# Side-chain changes in a nanobody against a DUF397 protein

A site built mostly of loops asks a binder to accommodate exposed backbone, nonpolar proline rings and charges of both signs at once. Here that site belongs to a DUF397 domain-containing protein from Actinomycetes, and the binder is a nanobody. All structures and binding outcomes are computed predictions, not measurements.

Target sequence: MDTDIRSADRPDVRPGRSVAADSLGPLPWRKSRASGAGNCVELAPVADGVVAVRHSQDPHGPALIYSAAEIAAFVAGAKDGEFDDLLA

Starting binder: EVQLVESGGRLVRTGGSLRLSCAASGFTFSKVNMGWFRQAPGKEREVVAAISWRGDSTWHADSVKGRFTISRDNAKNTVYLQMNSLKPEDTAVYYCAANGVDRSTELLTYYWGQGTQVTVSS

Here is the predicted structure of the unmutated complex.
């Protein structure tokens, strides 16, 4: 049994958990172009079928962990305007 | 057996450029997010760049944005960090990281190599 060359403590990334965003290691965080340069929601792929969400102004704060199916449902609902009333 | 071997670190002058390479093996490279972090003596790790497994999405920390560019070549199982306009504060050991190798939904493990020293002199 060979030891991994280097590894970090493993956060719990099951969907529904919250972990420190910087405990996830390097991830390709992405924000919508509609957000511009400022505050925004960022998403990153963590693993197959697992997506993390954080606030761009708090990169050392919490990241919420979702399944890809949960994010897909949210995106579909958002495209249908289901959350537009929250934005008034 | 996951292996990540960083190379290309050396002494350069302020304003210089340097390209780091990371050769990866022991996993399906094209299915794994890659990135770079650095650590200077007495300081916390700083994640500087990340790239998605397809290579179509990248992220760079504000401290290096516009100066560093991450890229990958999935045919060569290699990730790169192009570093331009280097400053003394970029002096650190740079580590290549592989994220999502295990694909376990209960545990996320990222792996990193031995690192390569970059020193930027005045």
């Amino acid at each position: 049994m060979d030891t991994d060359i280097r590894s970090a403590d493993r956060p719990d990334v099951r969907p529904g958990r919250s972990v420190a965003a910087d405990s996830l290691g390097p991830l390709p965080w992405r924000k919508s172009r509609a957000s511009g340069a400022g505050n925004c929601v960022e998403l990153a792929p963590v693993a197959d079928g697992v997506v993390a969400v954080r606030h761009s102004q708090d990169p050392h704060g919490p990241a919420l962990i979702y399944s890809a199916a949960e994010i897909a449902a949210f995106v579909a609902g958002a495209k249908d305007g289901e959350f537009d009333d929250l934005l008034a | 057996e996951v292996q990540l071997v960083e190379s290309g670190g050396r002494l350069v002058r302020t304003g210089g450029s340097l390209r780091l390479s990371c050769a990866a093996s022991g996993f399906t490279f094209s299915k794994v997010n890659m990135g770079w972090f650095r650590q200077a003596p007495g300081k916390e790790r700083e994640v500087v760049a990340a790239i998605s497994w397809r290579g179509d999405s990248t992220w760079h920390a504000d401290s290096v944005k516009g100066r560093f560019t991450i890229s990958r070549d999935n045919a060569k199982n290699t990730v790169y960090l192009q570093m331009n306009s280097l400053k003394p504060e970029d002096t650190a050991v740079y580590y290549c990281a592989a994220n999502g190798v295990d694909r376990s939904t209960e545990l996320l493990t990222y792996y990193w190599g031995q690192g390569t020293q970059v020193t930027v002199s005045s």

Numbering is sequential along each chain, not by an antibody scheme. Each mutant is built on the running best, initially the starting binder, and only improvements are carried forward.

## Y to I at position 110

Isoleucine replaces binder Y110, which lies in the third binding loop (CDR3), pairs backbones with target A8 and rests against A8, G25 and P26. In silico, affinity is on par with the running best.

I110 keeps only target G25, and binder W112 loses its links to target R6's backbone and A8. New contacts, including binder F37 against target G25 and P26, may compensate.

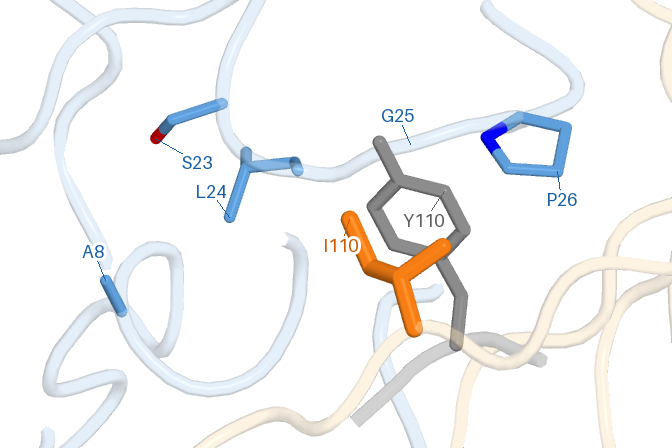
Y to I at position 110, with the old side chain gray, the new one orange, and target A8, G25 and P26 blue. Each close-up shows one of several predicted models, with close polar atoms joined by dashes; only those that persist from model to model count as bonds in the text.

## T to S at position 109

Binder T109 in CDR3, which touches and hydrogen-bonds to target R10, becomes serine. Predicted affinity probably stays level with the running best.

S109 only grazes that arginine, suggesting that threonine's interaction contributes little.

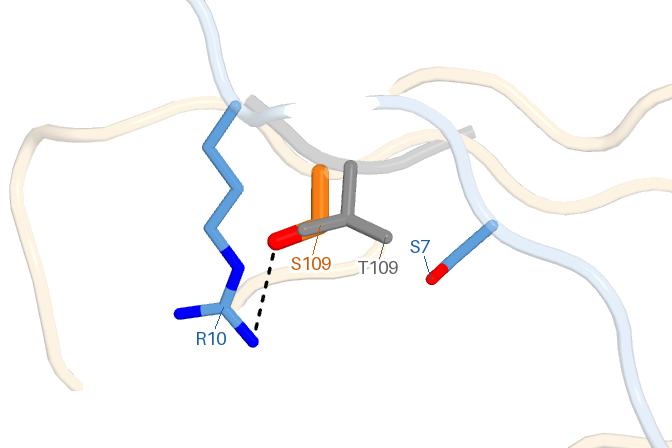
T to S at position 109, with target S7 and R10.

## L to I at position 108

Isoleucine replaces binder L108, a CDR3 residue nestled against target V13, L24 and V46. If this change were made, binding would be expected to stay the same.

I108 keeps both valine contacts but loses target L24, while binder Y110 leaves target P26. The nonpolar patch apparently accepts either isomer.

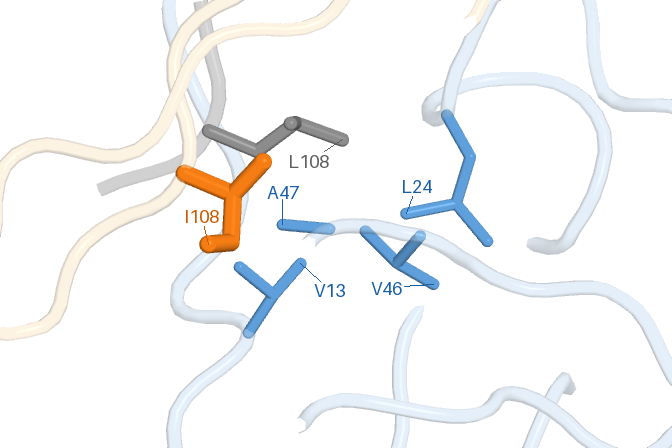
L to I at position 108, with target V13, L24 and V46.

## N to V at position 99

Binder N99 in CDR3, hydrogen-bonded to the backbone of target L24, becomes valine. Should the binder carry this change, its affinity is predicted to hold steady.

V99 just brushes target L27, and the binder shifts. Gains such as a salt bridge from binder K31 to target D48 may offset losses such as binder W59's contact with target W29.

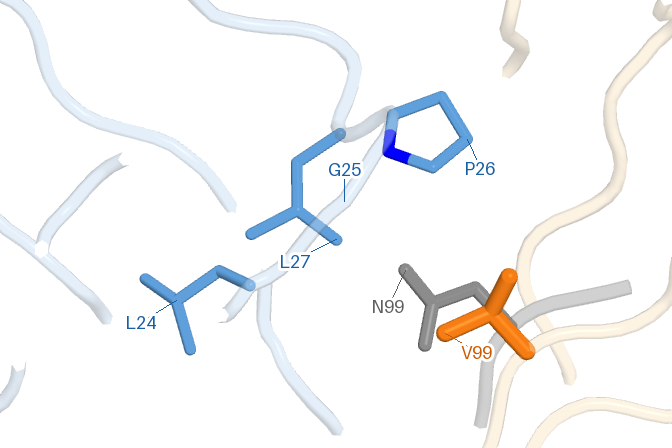
N to V at position 99, with target L24 through L27.

## A to M at position 50

Methionine replaces binder A50, which sits in CDR2 against target P26, L27 and P28. With this change in place, modelled binding is weaker than for the running best.

The mutant cannot be placed reliably, so its contacts are unknown. A long side chain probably lacks room against these prolines.

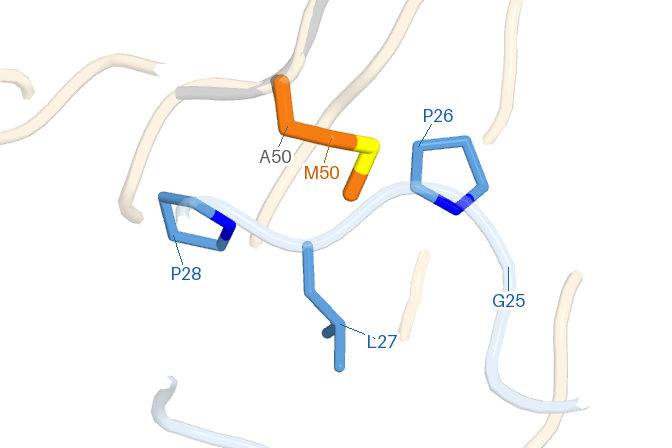
A to M at position 50, laid onto the earlier design's pose, with target P26, L27 and P28.

## T to K at position 109

Binder T109, hydrogen-bonded to target R10, becomes lysine. Predicted binding after this change is stronger, and the mutant becomes the running best.

K109 lies against target A8 and D9 and forms a salt bridge with the latter. Reaching an opposite charge plausibly explains the gain.

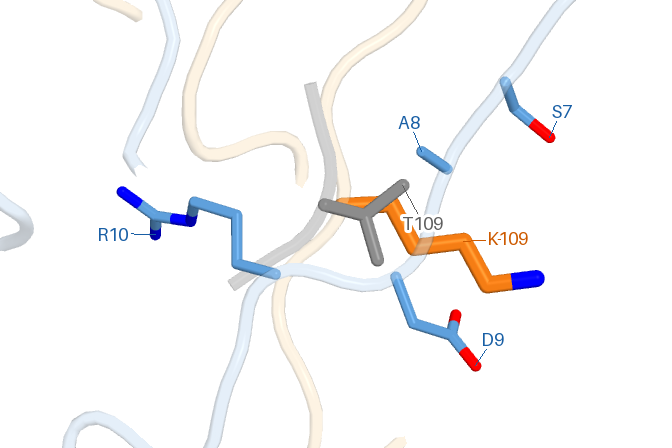
T to K at position 109, with target A8, D9 and R10.

## N to F at position 99

Phenylalanine replaces binder N99, which now hydrogen-bonds to target R10 and the backbone of L24 and P26. In silico, affinity declines sharply relative to the running best.

No dependable complex emerges. Since valine is tolerated without side-chain hydrogen bonds, the ring's bulk is the likelier cause.

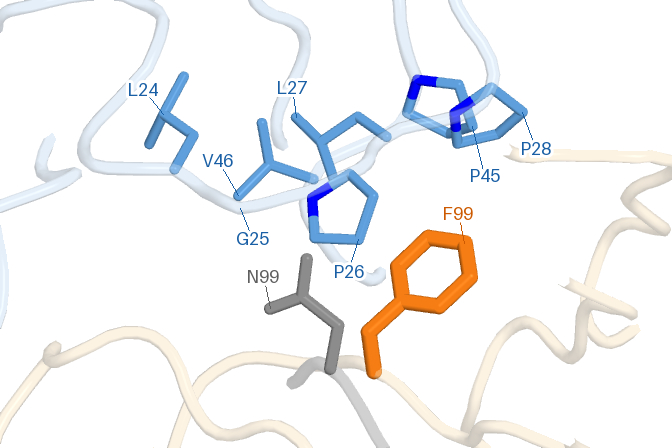
N to F at position 99, with target L24 through P28, P45 and V46.

## N to W at position 33

Binder N33 in CDR1, hydrogen-bonded to the backbone of target P45, becomes tryptophan. Computed affinity probably sinks far below the running best.

The mutant's placement is uncertain. The large indole may crowd the target backbone, though loss of the amide could also matter.

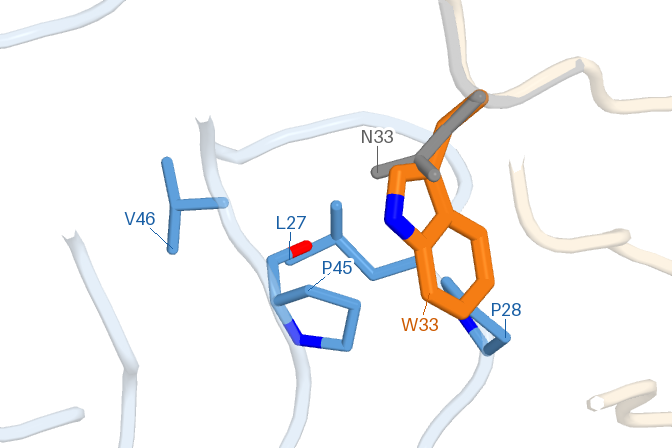
N to W at position 33, laid onto the earlier design's pose, with target L27, P28, P45 and V46.

## K to Y at position 109

Tyrosine replaces binder K109, which touches target A8 and pairs with D9. If this change were made, predicted binding would probably be unaffected.

Y109 only skims target R10. Gains elsewhere, including a salt bridge from binder D102 to target R10, may make up for the lost charge pair.

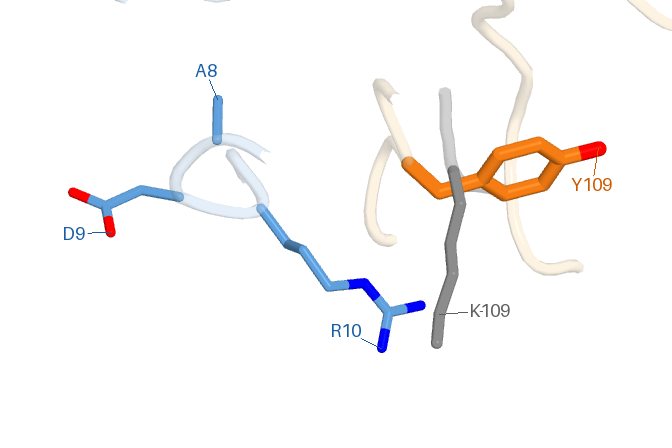
K to Y at position 109, with target A8, D9 and R10.

## V to Y at position 32

Binder V32 in CDR1, which has no consistent target contact, becomes tyrosine. Should the binder carry this change, its affinity is expected to rise, making this mutant the running best.

Y32 also lacks a steady partner, but binder N33, W53 and S57 gain contacts with target L27, D48 and P28, respectively. The effect seems indirect, perhaps through the positioning of neighboring loops.

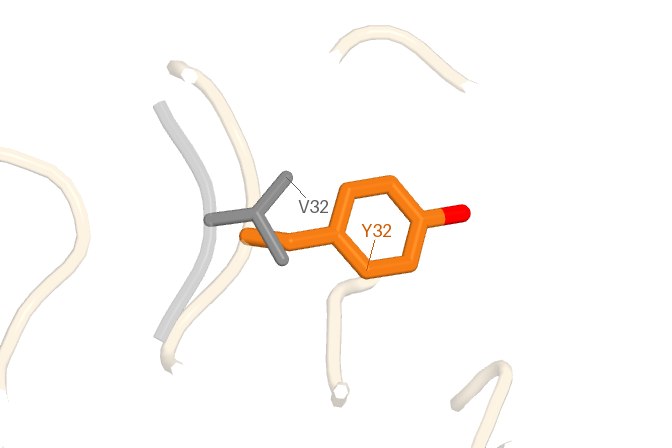
V to Y at position 32, with no target residue close enough to draw.

## A to L at position 50

Leucine replaces binder A50 against target P26, L27 and P28. With this change in place, predicted binding is much weaker than for the running best.

No trustworthy arrangement is found. Together with methionine, this suggests a space that admits only a small side chain.

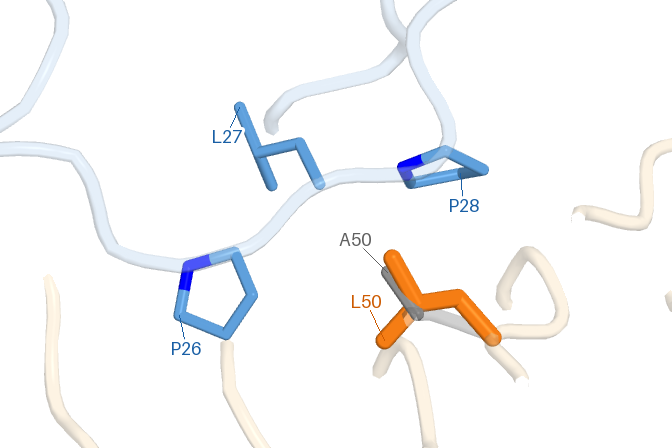
A to L at position 50, with target P26, L27 and P28.

## N to L at position 99

Binder N99, here hydrogen-bonded to the backbone of target P26, becomes leucine. Modelled binding after this change is far weaker.

The mutant's contacts cannot be assigned. Leucine reaches farther than valine and lacks asparagine's flat, polar end, so it may crowd backbone that it cannot bond with.

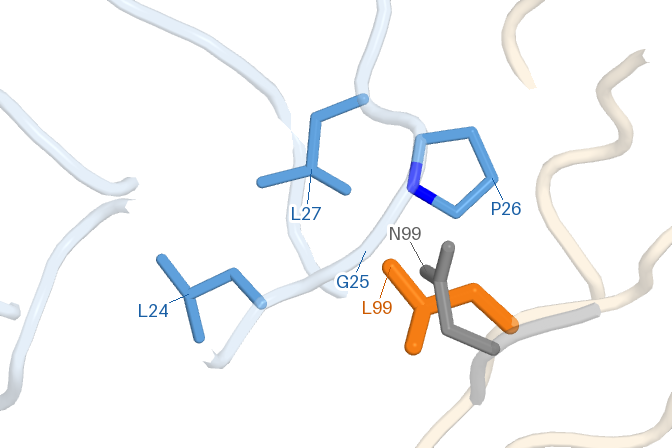
N to L at position 99, with target L24 through L27.

## V to L at position 101

Leucine replaces binder V101, a CDR3 residue touching target V13 and A47. In silico, affinity matches the running best.

L101 retains only target A47, so the V13 contact appears dispensable at this position.

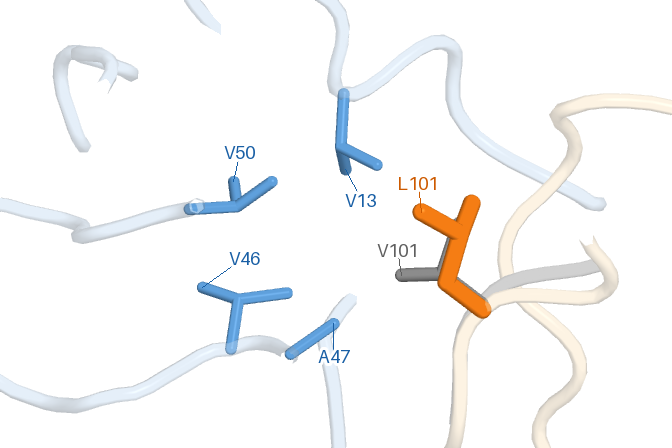
V to L at position 101, with target V13 and A47.

## L to I at position 107

Binder L107 in CDR3, resting on target D12, becomes isoleucine. Predicted affinity probably stays level with the running best.

I107 touches both target R10 and D12, while binder N33 loses its hydrogen bond to target P45. These differences may be minor or may cancel.

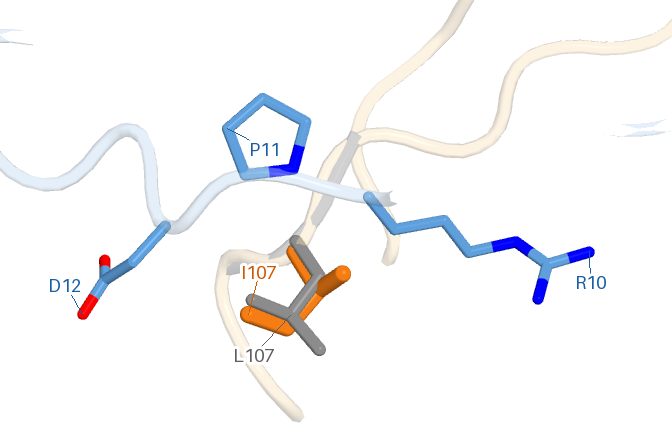
L to I at position 107, with target R10, P11 and D12.

## E to H at position 106

Histidine replaces binder E106 in CDR3, which pairs backbones with target V13 and leans on R14. If this change were made, binding would be expected to remain as it is.

H106 preserves both interactions, probably because neither requires a negative side chain.

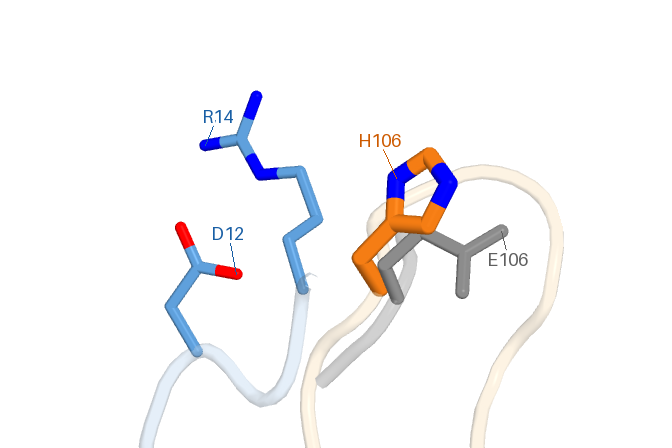
E to H at position 106, with target D12 and R14.

## N to V at position 99, alongside Y32 and K109

Binder N99, bonded to the backbone of target P26, again becomes valine. Should this binder carry the change, its computed affinity will hold steady.

V99 fits against target G25, P26 and L27. Binder L108 gains target V13, while binder S57 loses target P28. Compact nonpolar contact apparently substitutes for the hydrogen bond.

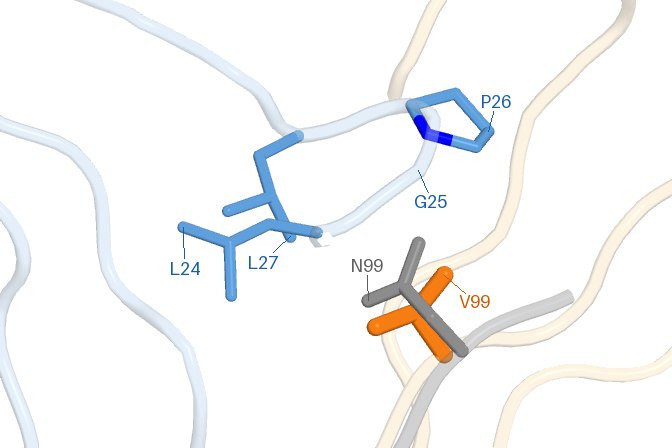
N to V at position 99, with target G25, P26 and L27.

## W to A at position 53

Alanine replaces binder W53 in CDR2, which covers target P45, A47 and D48. With this change in place, predicted binding is far weaker than for the running best.

The mutant has no well-defined position on the target. A methyl group presumably cannot replace the indole's broad contact with this loop.

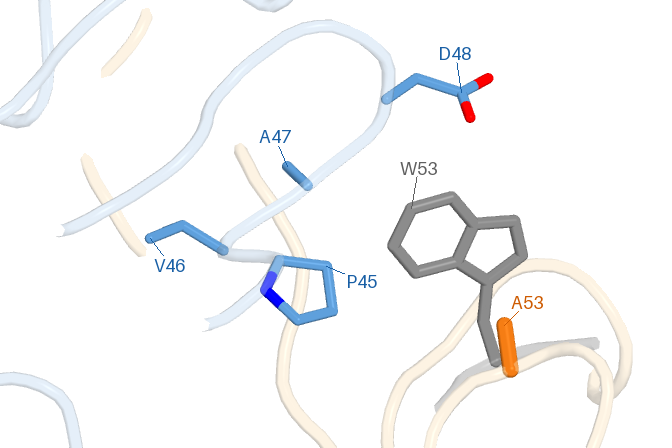
W to A at position 53, with target P45 through D48.

## K to D at position 109

Binder K109, which in the current model lies near the likewise positive target R10, becomes aspartate. Predicted binding after this change is much stronger, and the mutant becomes the running best.

Binder D109 and D102 both form salt bridges with target R10. Binder N99 and L108 gain contacts with target L24 and V13, respectively, although binder N33 loses its bond to target P45. Neutral tyrosine performs like lysine, so the gain likely reflects added attraction more than relief of repulsion alone.

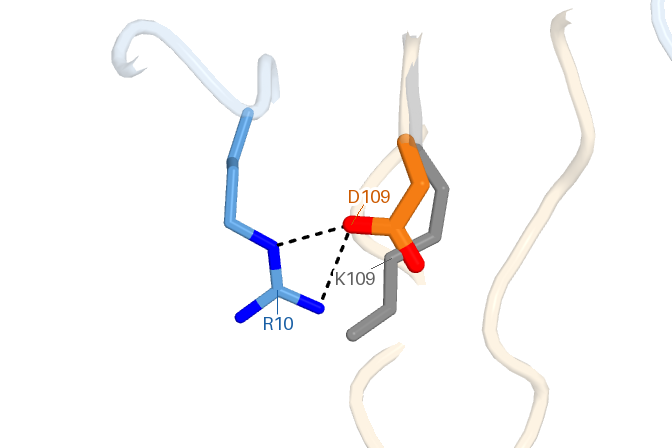
K to D at position 109, with target R10.

## R to K at position 54

Lysine replaces binder R54 in CDR2, which only grazes target D48. In silico, affinity is on par with the running best.

K54 has no lasting target contact, while binder Q114 gains a hydrogen bond to target D4. Position 54 seems peripheral.

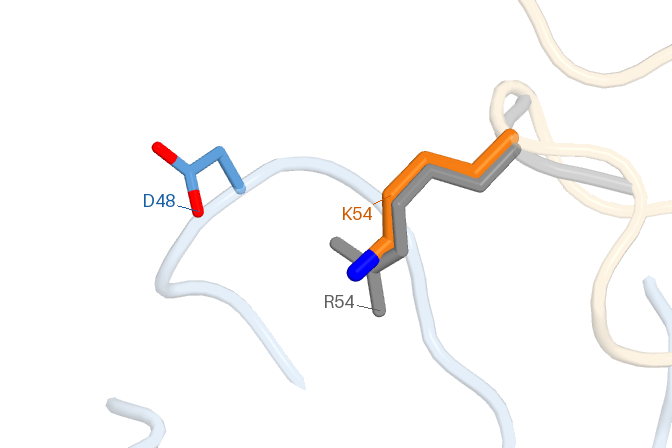
R to K at position 54, with target D48.

## The resulting design and what the target favors

The best design overall carries V to Y at position 32 and T to D at position 109, the latter by way of lysine. Its predicted binding is far stronger than the starting binder's, and its interface is modelled with confidence.

Final binder: EVQLVESGGRLVRTGGSLRLSCAASGFTFSKYNMGWFRQAPGKEREVVAAISWRGDSTWHADSVKGRFTISRDNAKNTVYLQMNSLKPEDTAVYYCAANGVDRSTELLDYYWGQGTQVTVSS

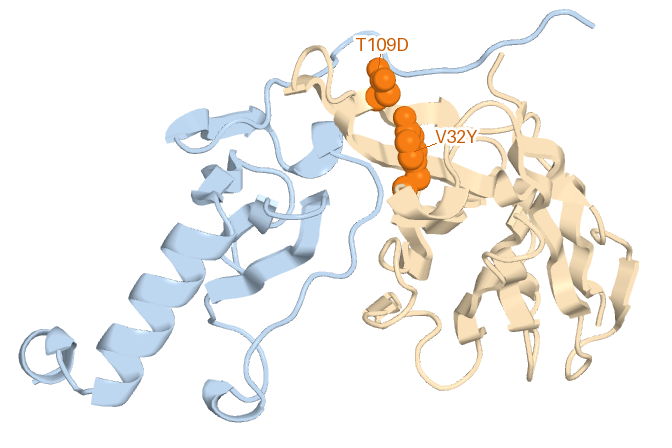
The whole final complex, with the target pale blue, the binder pale orange and the side chains that differ from the start as orange spheres.

The predictions favor a binder whose CDR3 and adjoining framework follow the target's N-terminal segment, with backbone hydrogen bonds from binder positions 106, 108, 110 and 112. Along this stretch, the clearest preference is for aspartate at 109, joining binder D102 against target R10. The changes tried at binder positions 101, 106, 107, 108 and 110 make little difference.

Elsewhere on the binder, they favor a broad aromatic side chain at 53, covering target P45 through D48, and tyrosine over valine at 32, probably for indirect support. Around target L24 through P28, they favor compact binder residues: alanine at 50, asparagine at 33, and asparagine or valine at 99. The changes to avoid are methionine or leucine at 50, leucine or phenylalanine at 99, tryptophan at 33 and alanine at 53.